The target, a DUF4351 domain-containing protein from Thermotogota, presents a largely helical site where hydrophobic side chains lie among acidic and basic ones. A nanobody binding here has to cover the greasy patches without leaving the neighbouring charges cut off from water and unpaired.

Target sequence: MTLAKRLIDRGMKKGLEMGKADVIWKQMIKKFPNLQAAYLDKLKQLDEIRLDILALELLDIQSEEELKNHLPM

Starting nanobody: EVQLVESGGGLVQPGGSLRLSCAASDYPISTFSMGWYRQAPGKGREFVAAILRVGILKYADSVKGRFTISRDNSKNTVYLQMNSLRAEDTAVYYCAAIDPRNVLYEYWGQGTQVTVSS

Structure prediction before any mutation:
């Protein structure tokens, strides 16, 4: 695998993770409109698996307090 | 806290197969999202496969079609069936449990070595 191919693959993986974080953020603020923007920064630090887990759990989260337990600052 | 013990690693020729097991104790694996990660010498730990608590399966592109993750809740064990093994699959394989109620909490096994060599 060439250096250019490795750089492209890394960029594509990071882009997919950022896209998932953005969608989850939009869902979070739809549920909790006053949610602090620091949560988006935290979402951007998560890997794809944790983002997928959180996306599924978000369906059942009913308060900001519960959300803080799932993704503590 | 959950304790994880991997087994089933070893030396295998290219094109061969191995089945890894991850036996868990103290907590049922049905409460976690379970996964396999691997680390080759001089490289970072990379994702291989996961079975989320609700049963959704995820695979790294490099292993799709060759590896299968499964779980047996009655044996509290997660498996990784590895077929068509290649030299680049050589790594220490780690089992992980991620708590969906706090995604920052994770538990790891000790690892099992897989070596694919002629």
């Amino acid at each position: 695998m060439t250096l250019a191919k490795r750089l492209i693959d890394r960029g594509m993986k990071k882009g997919l993770e950022m896209g998932k974080a953005d969608v989850i953020w939009k869902q979070m603020i739809k549920k909790f409109p006053n949610l602090q923007a620091a949560y988006l920064d935290k979402l951007k630090q998560l890997d794809e698996i944790r983002l997928d887990i959180l996306a599924l759990e978000l369906l059942d989260i009913q308060s900001e307090e519960e959300l803080k337990n799932h993704l503590p600052m | 806290e959950v304790q994880l013990v991997e087994s089933g690693g070893g030396l295998v020729q290219p094109g061969g197969s191995l089945r890894l097991s991850c036996a868990a104790s103290d907590y049922p694996i049905s409460t976690f999202s379970m996964g396999w990660y691997r680390q080759a010498p001089g490289k970072g730990r990379e994702f291989v496969a996961a079975i989320l608590r609700v049963g959704i399966l995820k695979y790294a592109d490099s292993v799709k079609g060759r590896f299968t993750i499964s779980r047996d809740n009655s044996k509290n064990t997660v498996y990784l069936q590895m077929n068509s093994l290649r030299a680049e699959d050589t790594a220490v394989y780690y089992c992980a449990a991620i708590d969906p109620r706090n995604v920052l909490y994770e538990y790891w096994g000790q690892g099992t070595q897989v070596t694919v060599s002629s």

All structures and outcomes here are computed, with no affinity measurement behind them. Residues are numbered sequentially along each chain, not by an antibody scheme. Mutations are always in the nanobody, and the target's residues are marked as such.

## Mutant 1: positions 53, 101 and 102

Q: How does Arg53Tyr + Arg101Leu + Asn102Leu compare with the starting design?

A: It ranks worse. Originally, Arg53 in CDR2 forms a salt bridge with target Glu57, while in CDR3 Arg101 grazes target Asn69 and His70 and Asn102 rests on target Pro72. The mutant has no reliable pose. Losing the charge pair may matter, but the three mutations cannot be separated.

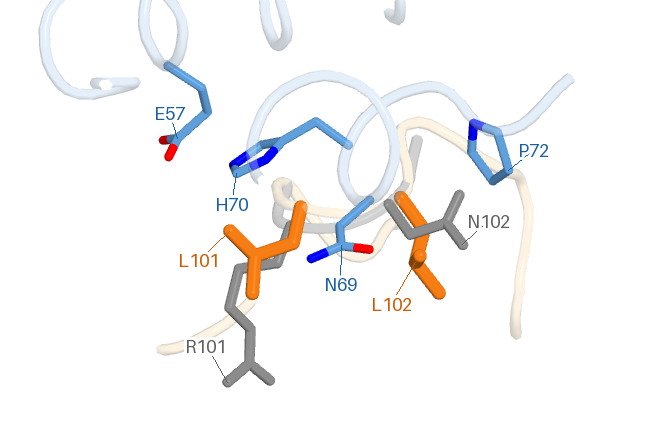
Arg101Leu + Asn102Leu overlaid on the earlier pose near target Glu57, Asn69, His70 and Pro72, with old side chains gray, new ones orange and target residues blue. Here and below, any dashes link polar atoms that lie close in one sampled model; only those that persist from model to model count as bonds in the text.

## Mutant 2: position 56

Q: What does Ile56Ala do in CDR2?

A: It is predicted to be deleterious. Ile56 lies against target Leu56, and with alanine the complex cannot be modelled confidently. A methyl group probably gives too little hydrophobic cover.

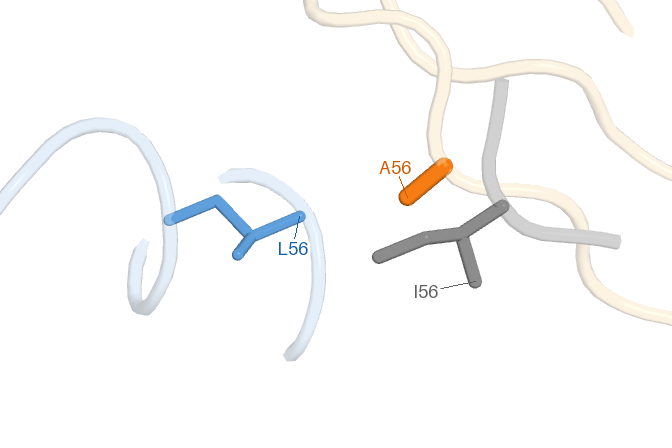
Ile56Ala beside target Leu56.

## Mutant 3: positions 52 and 101

Q: How does Leu52Thr + Arg101Tyr fare?

A: The pair ranks lower. Leu52 in CDR2 only brushes target Ile49, Asp52, Ile53 and Leu56, and Arg101 is similarly peripheral. No dependable pose emerges. Polar threonine may suit that mostly hydrophobic patch poorly, though the tyrosine could equally be responsible.

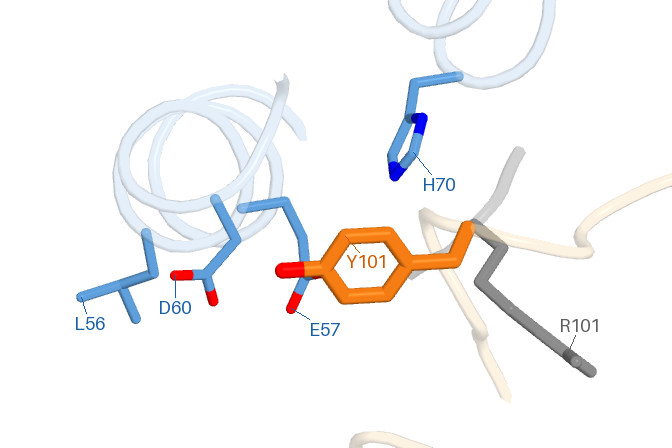
Arg101Tyr overlaid on the earlier pose near target Leu56, Glu57, Asp60 and His70.

## Mutant 4: positions 33, 52 and 102

Q: What follows from Ser33Asn + Leu52Trp + Asn102Asp?

A: Binding is predicted to be worse. Ser33 in CDR1 sits against target Ile53, close to Leu52's patch, and Asn102 meets target Pro72. The mutant's placement is uncertain, so crowding by the two larger side chains is only a guess.

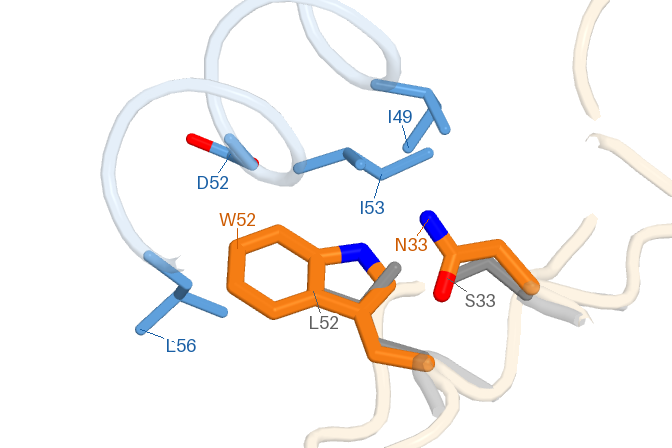
Leu52Trp + Ser33Asn overlaid on the earlier pose near target Ile49, Asp52, Ile53 and Leu56.

## Mutant 5: positions 28, 53 and 101

Q: Where does Pro28Ser + Arg53His + Arg101Lys rank?

A: It ranks far higher and becomes the current lead. His53 replaces arginine's salt bridge with a hydrogen bond to target Glu57 and lies against target Ile53, Leu56 and Glu57. Lys101 now supplies a salt bridge to that glutamate, while position 28 in CDR1 makes no lasting contact before or after. Giving Glu57 two partners plausibly helps, but this mutant alone cannot divide the credit.

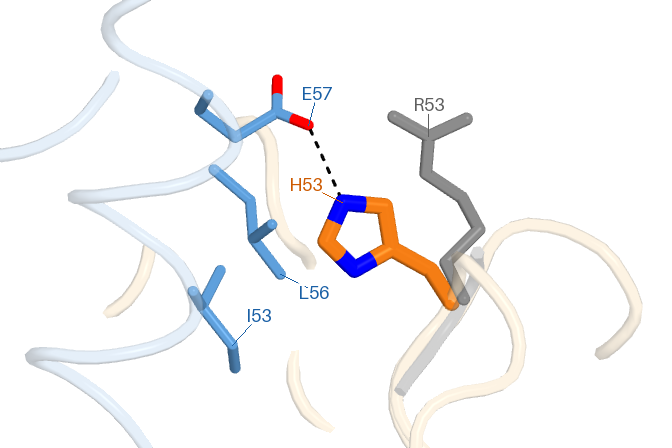
Arg53His with target Ile53, Leu56 and Glu57.

## Mutant 6: position 50

Q: What is the effect of Ala50Pro in CDR2?

A: The mutant is predicted to bind far worse. Alanine hardly reaches target Ile49, whereas proline presses against it, and Leu52 gains contact with target Leu56. These additions do not explain the loss. Proline may strain the backbone, since it restricts torsion and lacks an amide hydrogen.

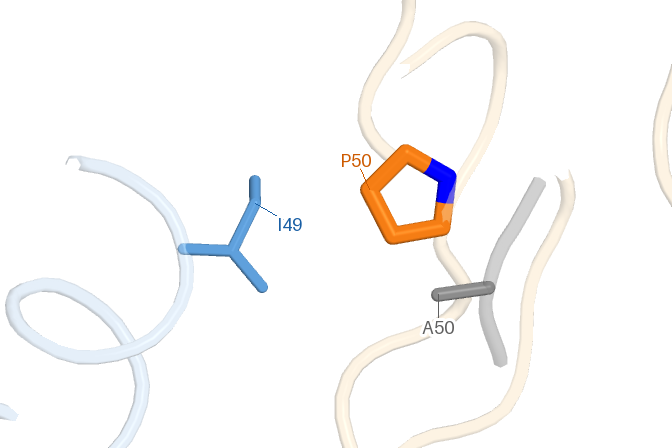
Ala50Pro beside target Ile49.

## Mutant 7: positions 53, 100 and 106

Q: How does His53Arg + Pro100Thr + Glu106Asp compare with the current lead?

A: It ranks far lower. In the lead, His53 and the CDR3 residue Pro100 both meet target Glu57, and Glu106, also in CDR3, pairs with target Arg50. The mutant yields no trustworthy pose. Two of Glu57's partners change together, which may matter, but no single mutation can be blamed.

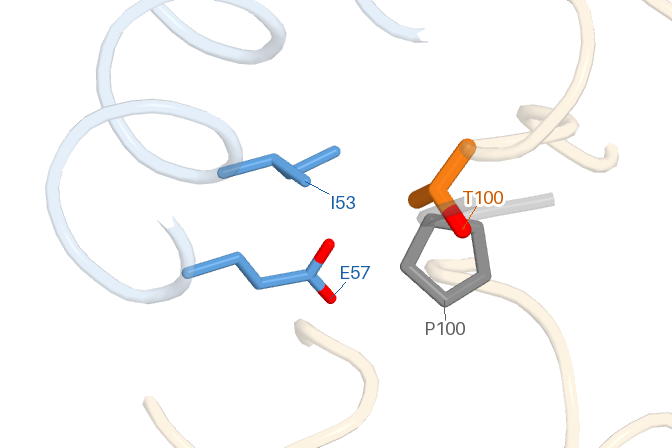
Pro100Thr with target Ile53 and Glu57.

## Mutant 8: position 98

Q: What happens with Ile98Trp in CDR3?

A: It is predicted to be strongly deleterious. Isoleucine lies against target Arg50 and Ile53, whereas tryptophan meets target Ile49 and Ile53. Further along, Val103 loses its backbone hydrogen bond to target His70, and Asn102 moves from target Pro72 to Asn69. The bulky ring seems to displace the loop.

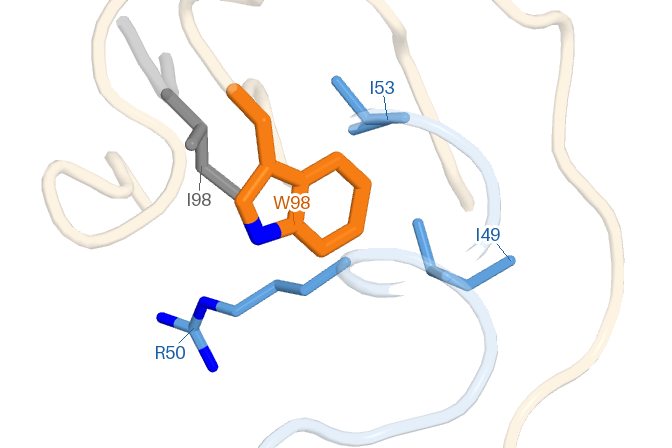
Ile98Trp among target Ile49, Arg50 and Ile53.

## Mutant 9: position 53

Q: What does His53Arg do on its own?

A: It ranks far worse. Arginine restores the salt bridge with target Glu57 but gives up histidine's packing on target Ile53, Leu56 and Glu57, and Val54 loses touch with target Leu56. This isolates the value of His53: with Lys101 present, a compact hydrogen-bonding ring apparently fits better than another long cation.

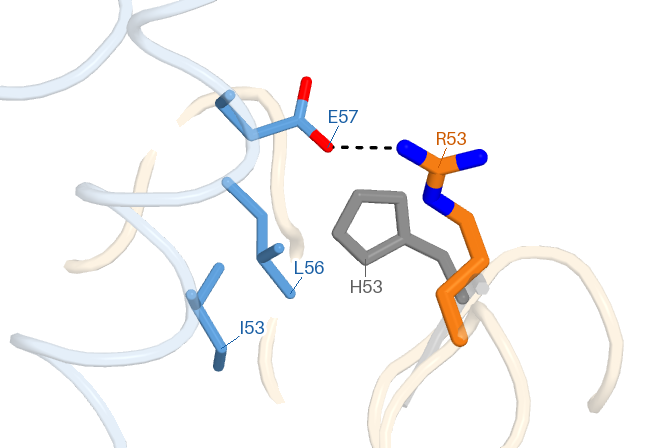
His53Arg with target Ile53, Leu56 and Glu57.

## Mutant 10: positions 52 and 106

Q: How does Leu52Phe + Glu106Asp perform?

A: It is predicted to bind better and takes over as the current lead. Phe52 packs against target Ile49, Asp52, Ile53 and Leu56, which leucine only skimmed, and Asp106 keeps the salt bridge to target Arg50. Lys58 gains contact with target Glu48, while His53 leaves target Ile53 and Ile56 leaves target Leu56. Fuller coverage by the ring is a likely reason, though the aspartate may contribute.

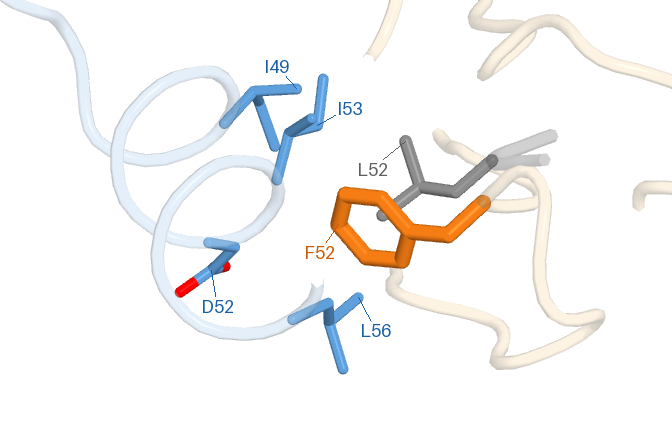
Leu52Phe against target Ile49, Asp52, Ile53 and Leu56.

## Mutant 11: position 52

Q: Where does Phe52Met rank?

A: It ranks lower. Methionine holds on to target Ile49 and Asp52 but no longer covers target Ile53 and Leu56, although the nanobody's Ile56 returns to the latter. A slim, flexible chain appears to fill this patch less well than a flat ring.

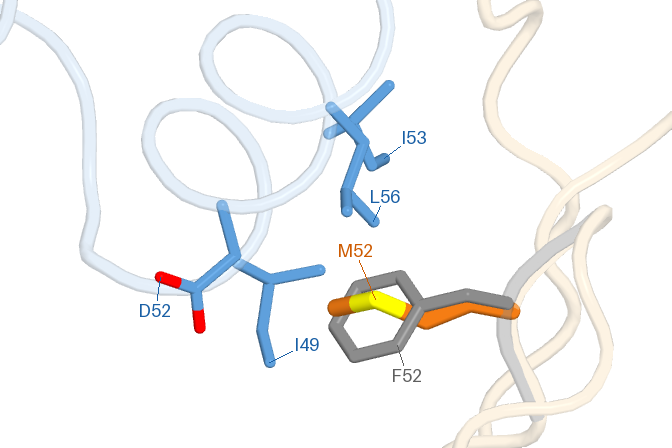
Phe52Met against target Ile49, Asp52, Ile53 and Leu56.

## Mutant 12: position 105

Q: What does Tyr105Leu do in CDR3?

A: It is predicted to be beneficial and is carried forward in the current lead. Neither side chain makes steady contact with the target, so the contacts offer no explanation. An indirect effect on loop shape is possible.

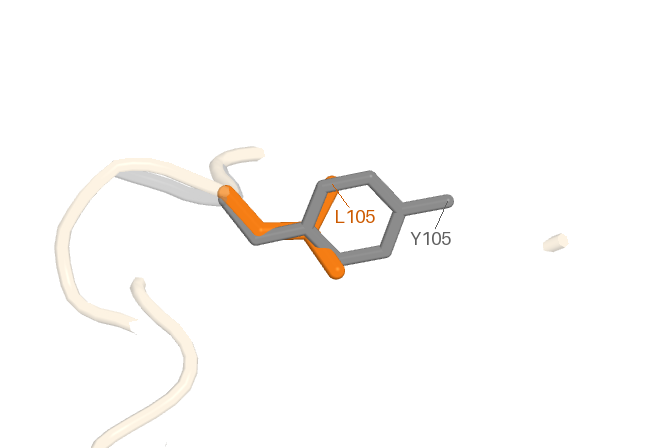
Tyr105Leu, with no target residue close enough to draw.

## Mutant 13: positions 102 and 104

Q: How does Asn102Glu + Leu104Ala in CDR3 fare?

A: The pair ranks far lower. Asn102 rested on target Pro72 and Leu104 on target Leu71 and Pro72, and both replacements make only glancing contacts elsewhere. Val103's backbone hydrogen bond shifts from target His70 to Asn69. The loop appears to slip once its hold on the target's tail is gone.

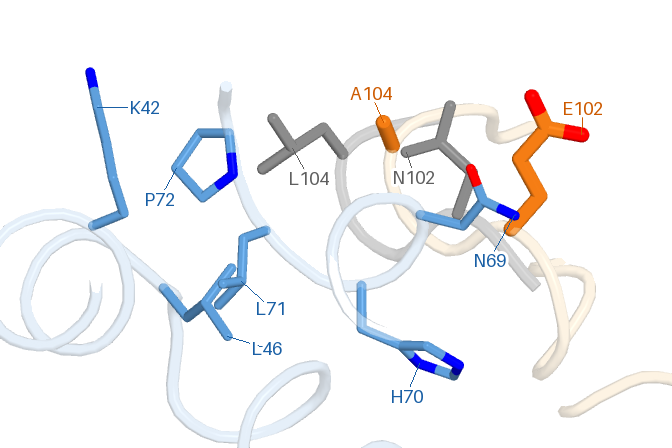
Leu104Ala + Asn102Glu near target Asn69, His70, Leu71 and Pro72.

## Mutant 14: positions 33, 52 and 98

Q: What comes of Ser33Asn + Phe52Ile + Ile98Asp?

A: Predicted binding is far worse. All three original residues touch target Ile53, and the mutant has no credible pose. Losing the ring and putting a carboxylate against a hydrophobic side chain could each be costly, and the asparagine may add to the harm.

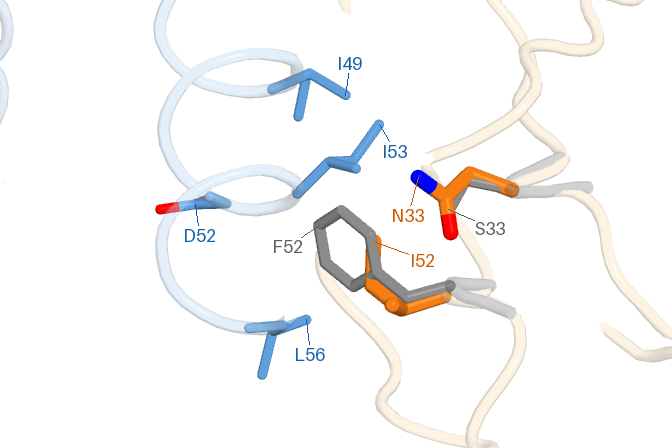
Phe52Ile + Ser33Asn overlaid on the earlier pose near target Ile49, Asp52, Ile53 and Leu56.

## Mutant 15: position 102

Q: What is the effect of Asn102Gln?

A: It ranks far worse. Glutamine keeps the amide but loses the contact with target Pro72, only grazing target Asn69 and His70. One extra methylene seems to spoil the fit, although this small contact change hardly accounts for so large a drop.

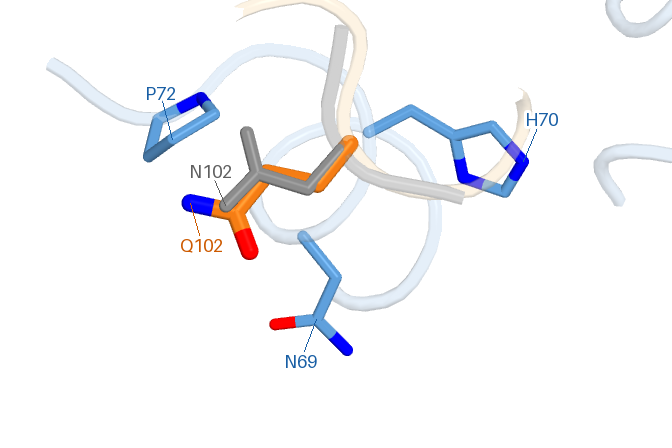
Asn102Gln near target Asn69, His70 and Pro72.

## Mutant 16: positions 52, 53 and 100

Q: How does Phe52Leu + His53Arg + Pro100Ser compare with the current lead?

A: It is predicted to be strongly deleterious. Leu52 merely skims the patch that phenylalanine covered, while Ser100 still touches target Glu57. Arg53 forms a salt bridge with that glutamate and Lys101 loses its own, suggesting that the cations compete. Lys58 also loses its salt bridge to target Glu48. The result agrees with His53Arg alone, though all three mutations may contribute.

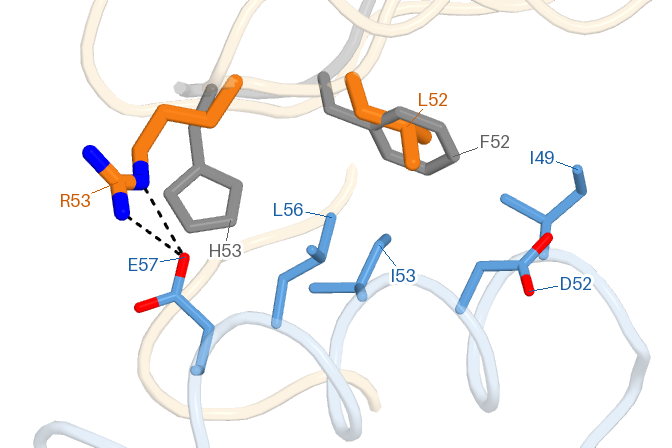
Phe52Leu + His53Arg with target Ile49, Asp52, Ile53, Leu56 and Glu57.

## Mutant 17: positions 52, 100 and 101

Q: What does Phe52Leu + Pro100Ser + Lys101Ile do?

A: This mutant ranks far lower. Leu52 again makes only light contact, and Ser100 loosens from target Glu57. Ile101 still hydrogen-bonds to target His70 through the backbone but cannot replace lysine's salt bridge to Glu57. Retaining His53 evidently does not offset the combined losses.

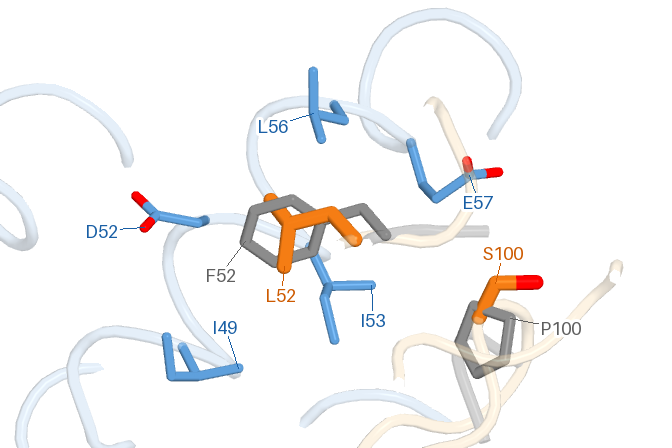
Phe52Leu + Pro100Ser with target Ile49, Asp52, Ile53, Leu56 and Glu57.

## Mutant 18: positions 58 and 103

Q: What happens with Lys58Trp + Val103Trp?

A: The mutant is predicted to bind far worse. Lys58 in CDR2 bridges to target Glu48 and Asp52, despite the like charge of target Lys20 nearby. Val103 in CDR3 nestles against target Arg50, Ile53 and Leu54, with backbone hydrogen bonds to target Arg50 and His70. No convincing pose remains, perhaps because one tryptophan removes charge pairs and the other overfills a snug site.

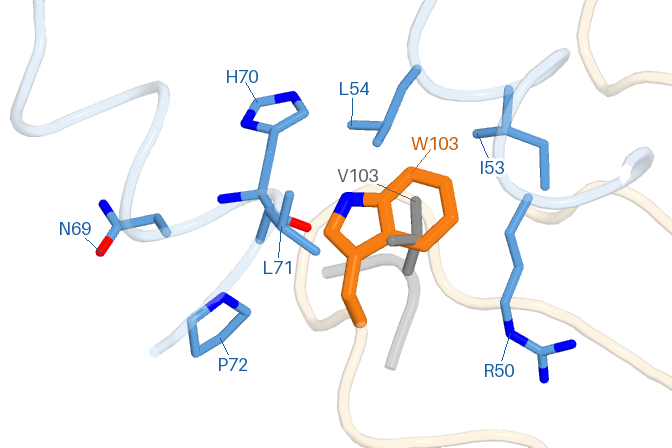
Val103Trp overlaid on the earlier pose near target Arg50, Ile53, Leu54 and His70.

## Mutant 19: position 106

Q: Where does Asp106Gln rank?

A: It ranks far worse. The salt bridge to target Arg50 becomes a hydrogen bond from a neutral amide. Asn102 also leaves target Pro72, and Val103 loses target Leu54 and its backbone bond to target His70. The negative charge probably helps hold CDR3 in place.

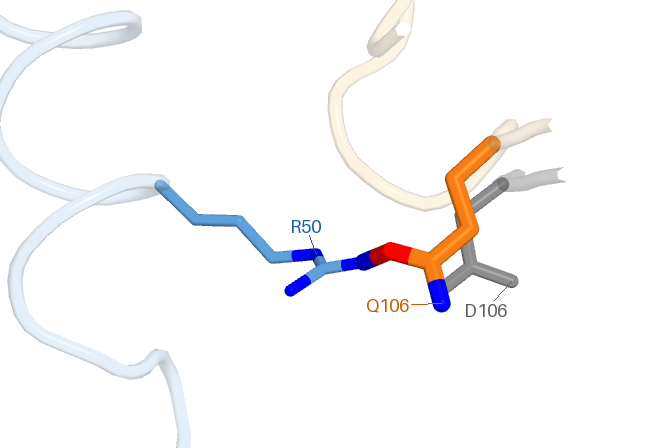
Asp106Gln beside target Arg50.

## What this target wants

The best design overall is mutant 12, which carries Pro28Ser + Leu52Phe + Arg53His + Arg101Lys + Tyr105Leu + Glu106Asp. It ranks far higher than the start, and its interface is modelled with confidence.

Final nanobody: EVQLVESGGGLVQPGGSLRLSCAASDYSISTFSMGWYRQAPGKGREFVAAIFHVGILKYADSVKGRFTISRDNSKNTVYLQMNSLRAEDTAVYYCAAIDPKNVLLDYWGQGTQVTVSS

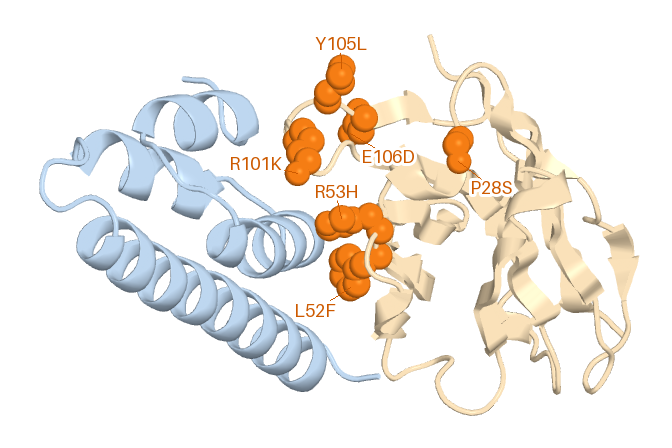
The final complex, with the target pale blue, the nanobody pale orange and side chains that differ from the start as orange spheres.

The predictions favor close-fitting cover over target Ile49, Ile53, Leu54 and Leu56. Phenylalanine at 52 spans much of this patch, alongside small Ser33, framework Phe47 and the branched Val54, Ile98 and Val103. Around it, they favor matched polar partners: His53 and Lys101 for target Glu57, with Pro100 resting against it, Lys58 for target Glu48 and Asp52, and an acid at 106 for target Arg50. On the target's tail, the preferred arrangement has backbone bonds from positions 101 and 103 to His70, with Asn102 and Leu104 against Pro72. Leucine at 105 is favored without any steady contact.

Single mutations argue against proline at 50, methionine at 52, arginine at 53, alanine at 56, tryptophan at 98, and glutamine at 102 or 106. Mutations tested only in combination are less certain guides. In these models, extra bulk or an extra contact is not enough: side chains do best when they fit their patch and leave CDR3's hold on the target intact.